# Substitutions in a minibinder against a thioredoxin-dependent peroxiredoxin

The target is a thioredoxin-dependent peroxiredoxin from Actinomycetota, or possibly one domain of it: MRQGDLAPDFSLTDQNGQTQRLSSLLTNGPVVLFFYPAAMTSGCTKEACSFRDNASAFADFHAQRVGISMDDVAKQAEFSSQHNFDYPLLADTDGAVAKSYGVKRAIGLLKVKRTTFVINEDRTIRAVISSEFNMNAHVDQALAALAN

The starting design is a minibinder of 93 residues: SYAKEKLKYYLKNPDDLISLLLKALIANEESRREMRAVYKVMSDEQRYNFIRDFMKAIKKENPKDLEDAYNHMLGFFSGEDRELVRKTFEEVR

Backbone model:
Amino acid sequence: MRQGDLAPDFSLTDQNGQTQRLSSLLTNGPVVLFFYPAAMTSGCTKEACSFRDNASAFADFHAQRVGISMDDVAKQAEFSSQHNFDYPLLADTDGAVAKSYGVKRAIGLLKVKRTTFVINEDRTIRAVISSEFNMNAHVDQALAALAN
Amino acid sequence: SYAKEKLKYYLKNPDDLISLLLKALIANEESRREMRAVYKVMSDEQRYNFIRDFMKAIKKENPKDLEDAYNHMLGFFSGEDRELVRKTFEEVR
């Protein structure tokens, strides 16, 4: 999945039990969709907290932050309640959305690649940020992509 | 021992061993403890192959991650194992 590709549409349940559809979210502005390997790990917590702490910067671009992992709704709810996340955390429990975005691993390493997609209102991918180790790069580069 | 039994599993499942180190570097303390326990019972040859194969796996997935992984590994390993990390990084990069 690369810049300029059409982002696959999806409908998933968030941590509050609400259905979120990508194409519906995009009617309100760009979506910053960040895939993380596992809720409540130190790396995923740092990344998700960084997105939370930058809420106003994303709001300046009318951009919506959306987290996604293979954790179920209950785990996403626990993760969100522990850190007061102000954006949806989506439960991709079978990994079908991660697979459609090309970020699901079949074997060995963490099942989902730590990857952030900046998605324009027309569903085109504006930027792809891939880093397993630099948690702040996902926020910083997403904001940079929105500004350009 | 528990560590030796776990090593036997990881030798049969090398991708899970690579994942264990990744989790130890960026995810949780439980993985850090398990990785240290398993590593302690590895032979010198097993340690070399493991560290090299981990770096190769990271490079294959995303070359941009290799230097960051290396720096995390320098923080995780100590003594002679740091030198092994430096040696294998030079071989893989």

The site consists mostly of target loops. One stretch runs from R105 to K113, with the nonpolar I107, G108, L109 and L110 between these basic residues. Another runs from S130 to M135 and includes E132 and F133, and a third, T41 to G43, leads into a helix. Binder helix 2 touches all three, while helices 4 and 5 and the loop joining them add further contacts.

All structures and outcomes here are computed, and none has been tested by experiment. Each design makes one substitution in the parent sequence, meaning the best design up to that point, and is compared with it.

## I58Y

With I58Y, in binder helix 4, the design ranks worse, and isoleucine is retained. I58 rests against target F133, and tyrosine reaches E132 as well. Binder D65 gains a hydrogen bond to target S131, but binder I26 and A27 lose backbone hydrogen bonds to target S42 and G43. The larger ring may shift the binder enough to loosen helix 2.

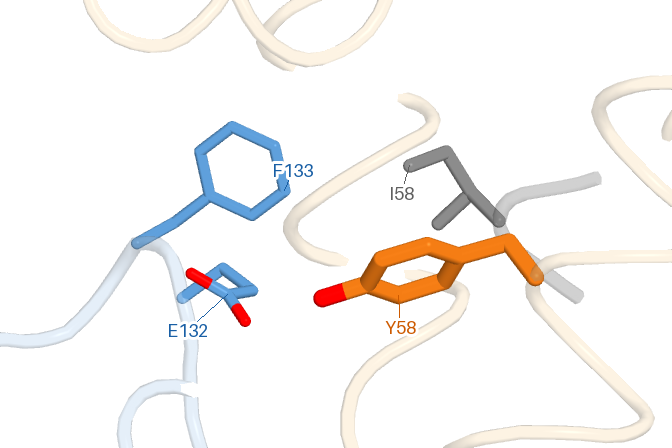
I58Y beside target E132 and F133, with the old side chain in gray, the new one in orange and target residues in blue. Only one of the repeated predictions is pictured each time, with dashes for its possible hydrogen bonds; the text follows the consensus of the predictions, so the two can differ.

## I18R

The helix 2 substitution I18R is predicted to bind better and enters the parent sequence. Isoleucine lies against target L109, whereas arginine only grazes it, and binder F54 now meets that leucine. Repacking around L109 may account for the gain, since the arginine shows no favorable new contact of its own.

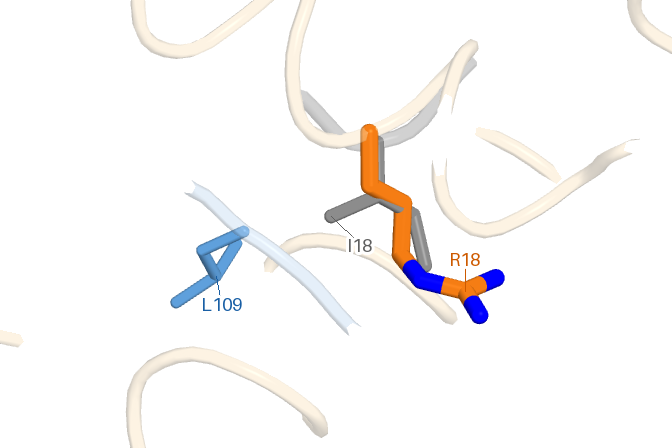
I18R with target L109.

## E61A

Computed binding goes down with E61A, in helix 4, so glutamate stays. E61 forms a salt bridge with target R105 and lies against both R105 and L109. Alanine is uncharged and scarcely reaches either, which suggests that the charge pair, the longer side chain or both are useful here.

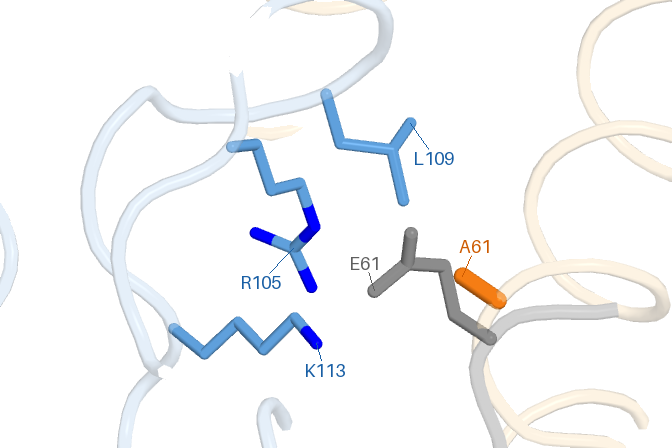
E61A with target R105, L109 and K113.

## I26L

I26L, in helix 2, leaves the ranking about level and is not adopted. Isoleucine touches target F133 and M135, while its backbone hydrogen-bonds to S42 and G43. Its isomer leucine keeps only the F133 contact. The contacts do not explain why these losses cost so little.

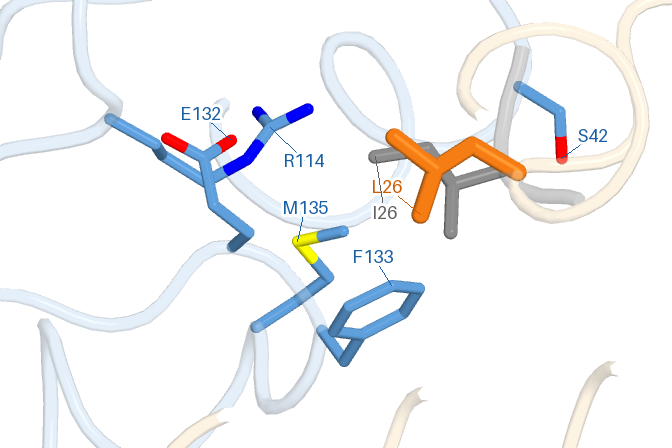
I26L with target S42, R114, E132, F133 and M135.

## D65K

The charge reversal D65K, in helix 5, ranks far worse and is discarded. Aspartate fits against target S131, E132 and F133 and hydrogen-bonds to the E132 backbone. With lysine, the binder cannot be placed reliably on the target. A long, positive side chain probably cannot reproduce the close approach that aspartate makes to this loop.

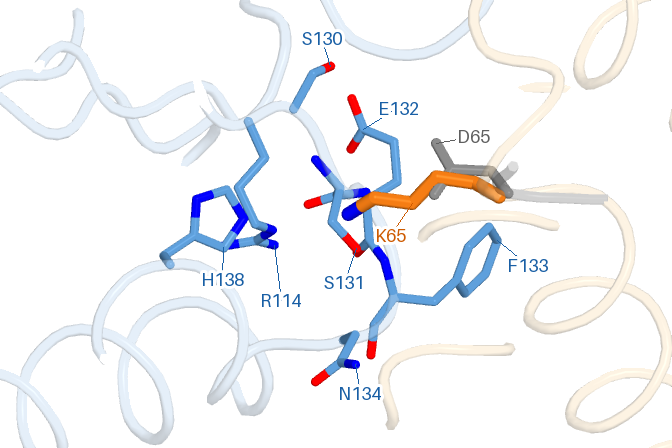
D65K laid onto the earlier design's pose, with target R114, S130 to N134 and H138.

## L25R

The design carrying L25R, in helix 2, comes out far behind in the prediction, and leucine remains. L25 is among the binder residues surrounding target F133. The arginine variant has no dependable modelled position, so its contacts are unknown, but a charged group is plausibly a poor replacement in the nonpolar lining around this ring.

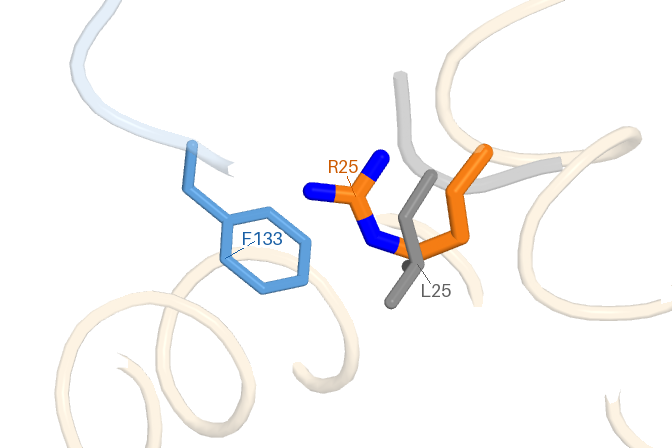
L25R with target F133.

## I58F

I58F is predicted to bind far worse, leaving the parent sequence unchanged. In the current parent, this helix 4 isoleucine touches target L109 and F133; with phenylalanine, no trustworthy arrangement of the complex emerges. Both aromatic replacements at position 58 fall behind, which suggests that the space suits a smaller aliphatic group and that hydrophobicity alone is insufficient.

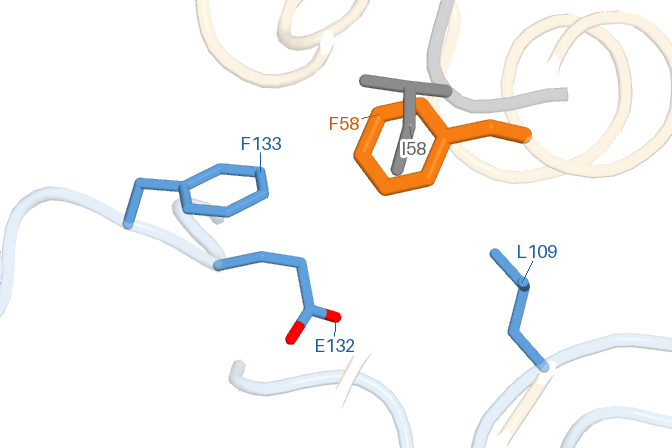
I58F with target L109, E132 and F133.

## A57M

Computed binding is essentially unchanged by A57M, in helix 4, and alanine is kept. A57 only brushes target L109, and methionine finds no consistent partner. Helix 2 trades some contacts around target G108 and L109, and binder I26 loses touch with target M135. Position 57 appears peripheral to the interface.

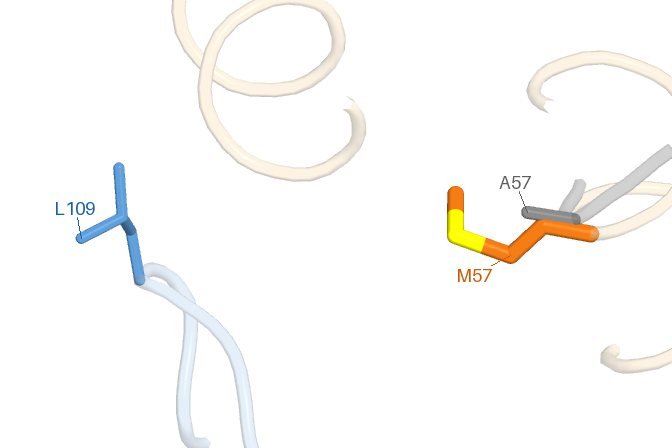
A57M with target L109.

## D68M

D68M, in helix 5, ranks worse and is set aside. Methionine preserves the aspartate's contact with target F133 and extends to N134. Elsewhere, binder D65 gains a hydrogen bond to target S131, while binder I26 parts from target M135. That loss also occurs in designs that rank level, so the contacts offer no clear cause.

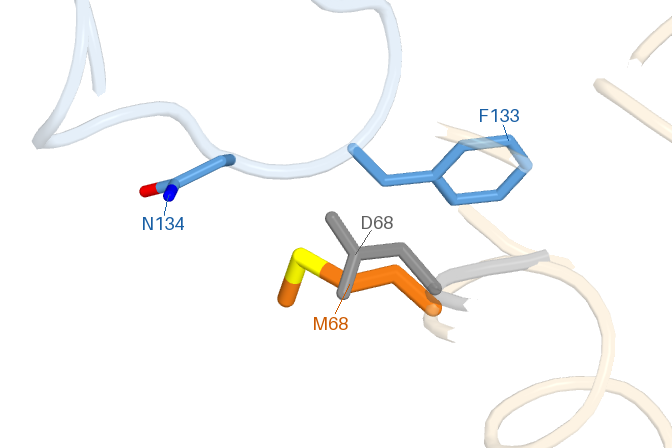
D68M with target F133 and N134.

## S19D

Computed binding goes up with S19D, in helix 2, and the substitution is carried forward. Serine hydrogen-bonds to the backbone of target G108 and L109. Aspartate bonds instead to the backbone of L109 and L110 and lies against all three residues. A carboxylate is a good acceptor for the exposed backbone NH groups of a loop, which probably explains the gain.

The surroundings adjust too. Binder D16 meets target L109 as binder F54 and I58 leave it. The design advances even though like charges draw close, with binder R18 near target R105 and binder E61 near target E132.

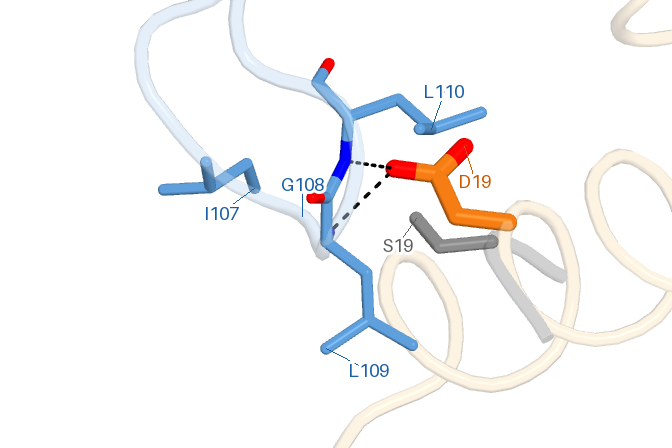
S19D with target I107, G108, L109 and L110.

## I26T

The I26T design comes out ahead in the prediction and becomes the parent sequence. At this helix 2 position, threonine keeps the isoleucine's contacts with target F133 and M135 and its backbone hydrogen bonds to S42 and G43, so the contacts leave the gain unexplained. Both residues branch at the beta carbon, unlike leucine, and that shape may help preserve the arrangement.

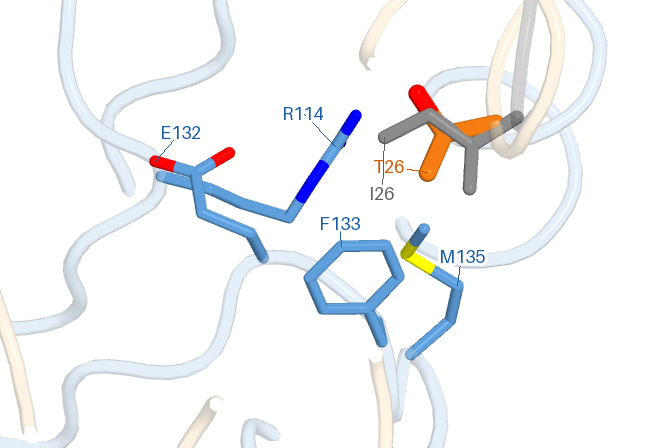
I26T with target R114, E132, F133 and M135.

## L22Y

With L22Y, in helix 2, the design is predicted to bind worse, so leucine stays. L22 sits against target L110 and F133. Tyrosine retains both and adds a hydrogen bond to target E132, while binder R18 moves away from target R105. These changes look favorable, so the cost may lie in accommodating a bulky ring or partly burying its hydroxyl.

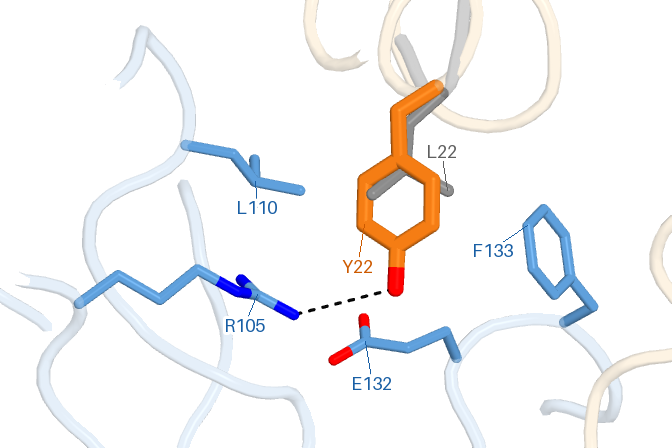
L22Y with target R105, L110, E132 and F133.

## E61Q

Computed binding drops sharply with E61Q, and glutamate keeps its place in helix 4. Glutamine exchanges the salt bridge to target R105 and the contact with K113 for hydrogen bonds to R105 and E132. It is nearly the same size as glutamate and removes the like-charge pairing with E132, yet does not compensate. Together with E61A, this points to the negative charge as the important feature.

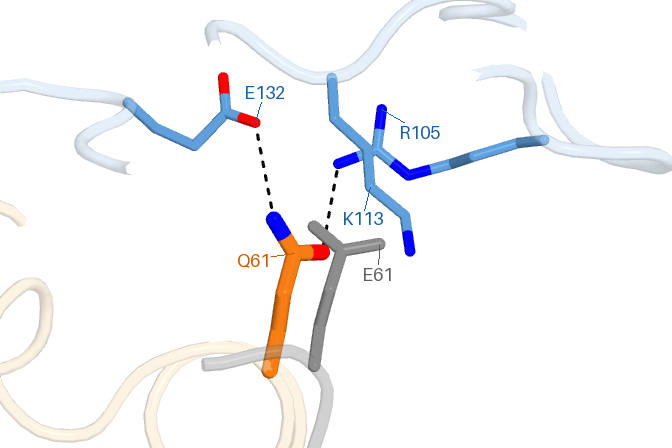
E61Q with target R105, K113 and E132.

## D19S

The reversion D19S ranks far worse, and aspartate is retained. Serine still bonds to the backbone of target L109, but gives up the bond to L110 and the packing against G108 and L110. Further along helix 2, binder T26 loses its backbone hydrogen bond to target S42. The fall exceeds the earlier gain from S19D, perhaps because the helix depends more on D19 once threonine occupies position 26.

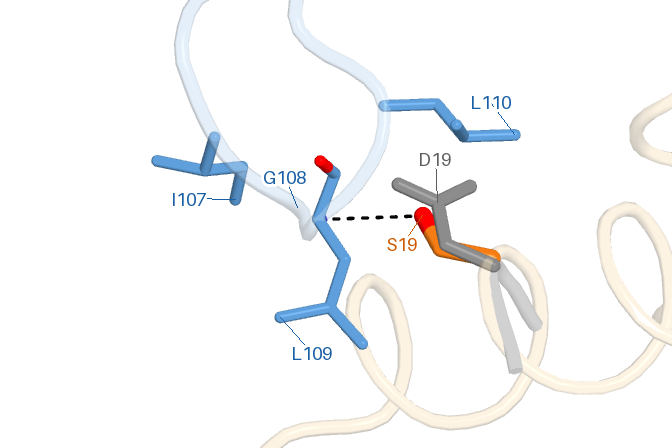
D19S with target I107, G108, L109 and L110.

## D65E

D65E, in helix 5, falls far behind in the prediction and is not kept. Glutamate maintains the hydrogen bond to the target E132 backbone and the contacts with S131 and F133. It adds a hydrogen bond to S131 but no longer packs against E132. Such modest changes hardly explain the size of the drop, although this result and D65K both suggest that the position needs a short side chain.

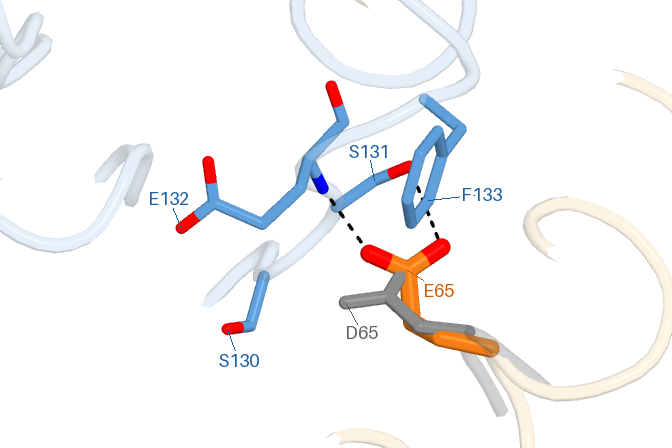
D65E with target S130, S131, E132 and F133.

## A27M

A27M, in helix 2, is predicted to bind far better and joins the parent sequence. Alanine touches target T41 and hydrogen-bonds through its backbone to S42. Methionine keeps these interactions and also reaches target P37, A38 and L110. Its flexible, nonpolar side chain probably covers a hydrophobic patch beyond the reach of alanine without disturbing the backbone.

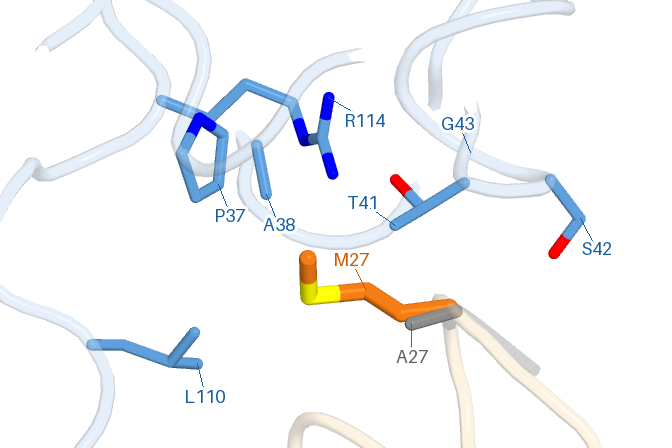
A27M with target P37, A38, T41, S42, G43, L110 and R114.

## The final design: I18R/S19D/I26T/A27M

The best design overall carries I18R/S19D/I26T/A27M: SYAKEKLKYYLKNPDDLRDLLLKALTMNEESRREMRAVYKVMSDEQRYNFIRDFMKAIKKENPKDLEDAYNHMLGFFSGEDRELVRKTFEEVR

It ranks far better than the starting design, and its interface is predicted with confidence. All four substitutions lie in helix 2.

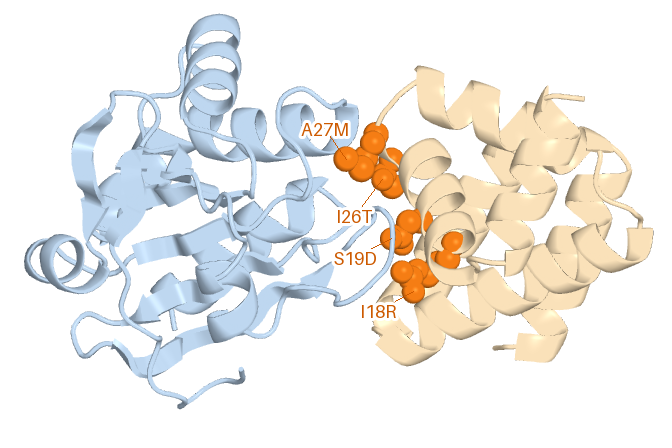
The final complex, with the target in pale blue, the binder in pale orange and side chains that differ from the start as orange spheres.

## What the predictions favor

The predictions favor a binder that surrounds target F133, here with binder positions 22, 25, 26, 58, 65, 68, 69 and 72. Aliphatic side chains are preferred at 22, 25 and 58, and threonine does best of those tried at 26. Beside this cluster, the backbone of binder residues 26 and 27 bonds to target S42 and G43, while a long nonpolar side chain at 27, here methionine, covers target P37, A38 and L110.

Acidic binder residues supply the main polar side-chain contacts: aspartate at 19 for the backbone of target L109 and L110, glutamate at 61 for target R105, and aspartate at 65 for the backbone of target E132. Arginine is favored over isoleucine at binder position 18, and aspartate over methionine at 68, for less evident reasons.

The predictions disfavor aromatic rings at binder positions 22 and 58, arginine at 25, loss of the negative charge at 19 or 61, and longer side chains at 65. Added hydrogen bonds alone are an unreliable guide, and the one large computed gain comes from extending nonpolar contact while keeping the existing backbone bonds intact.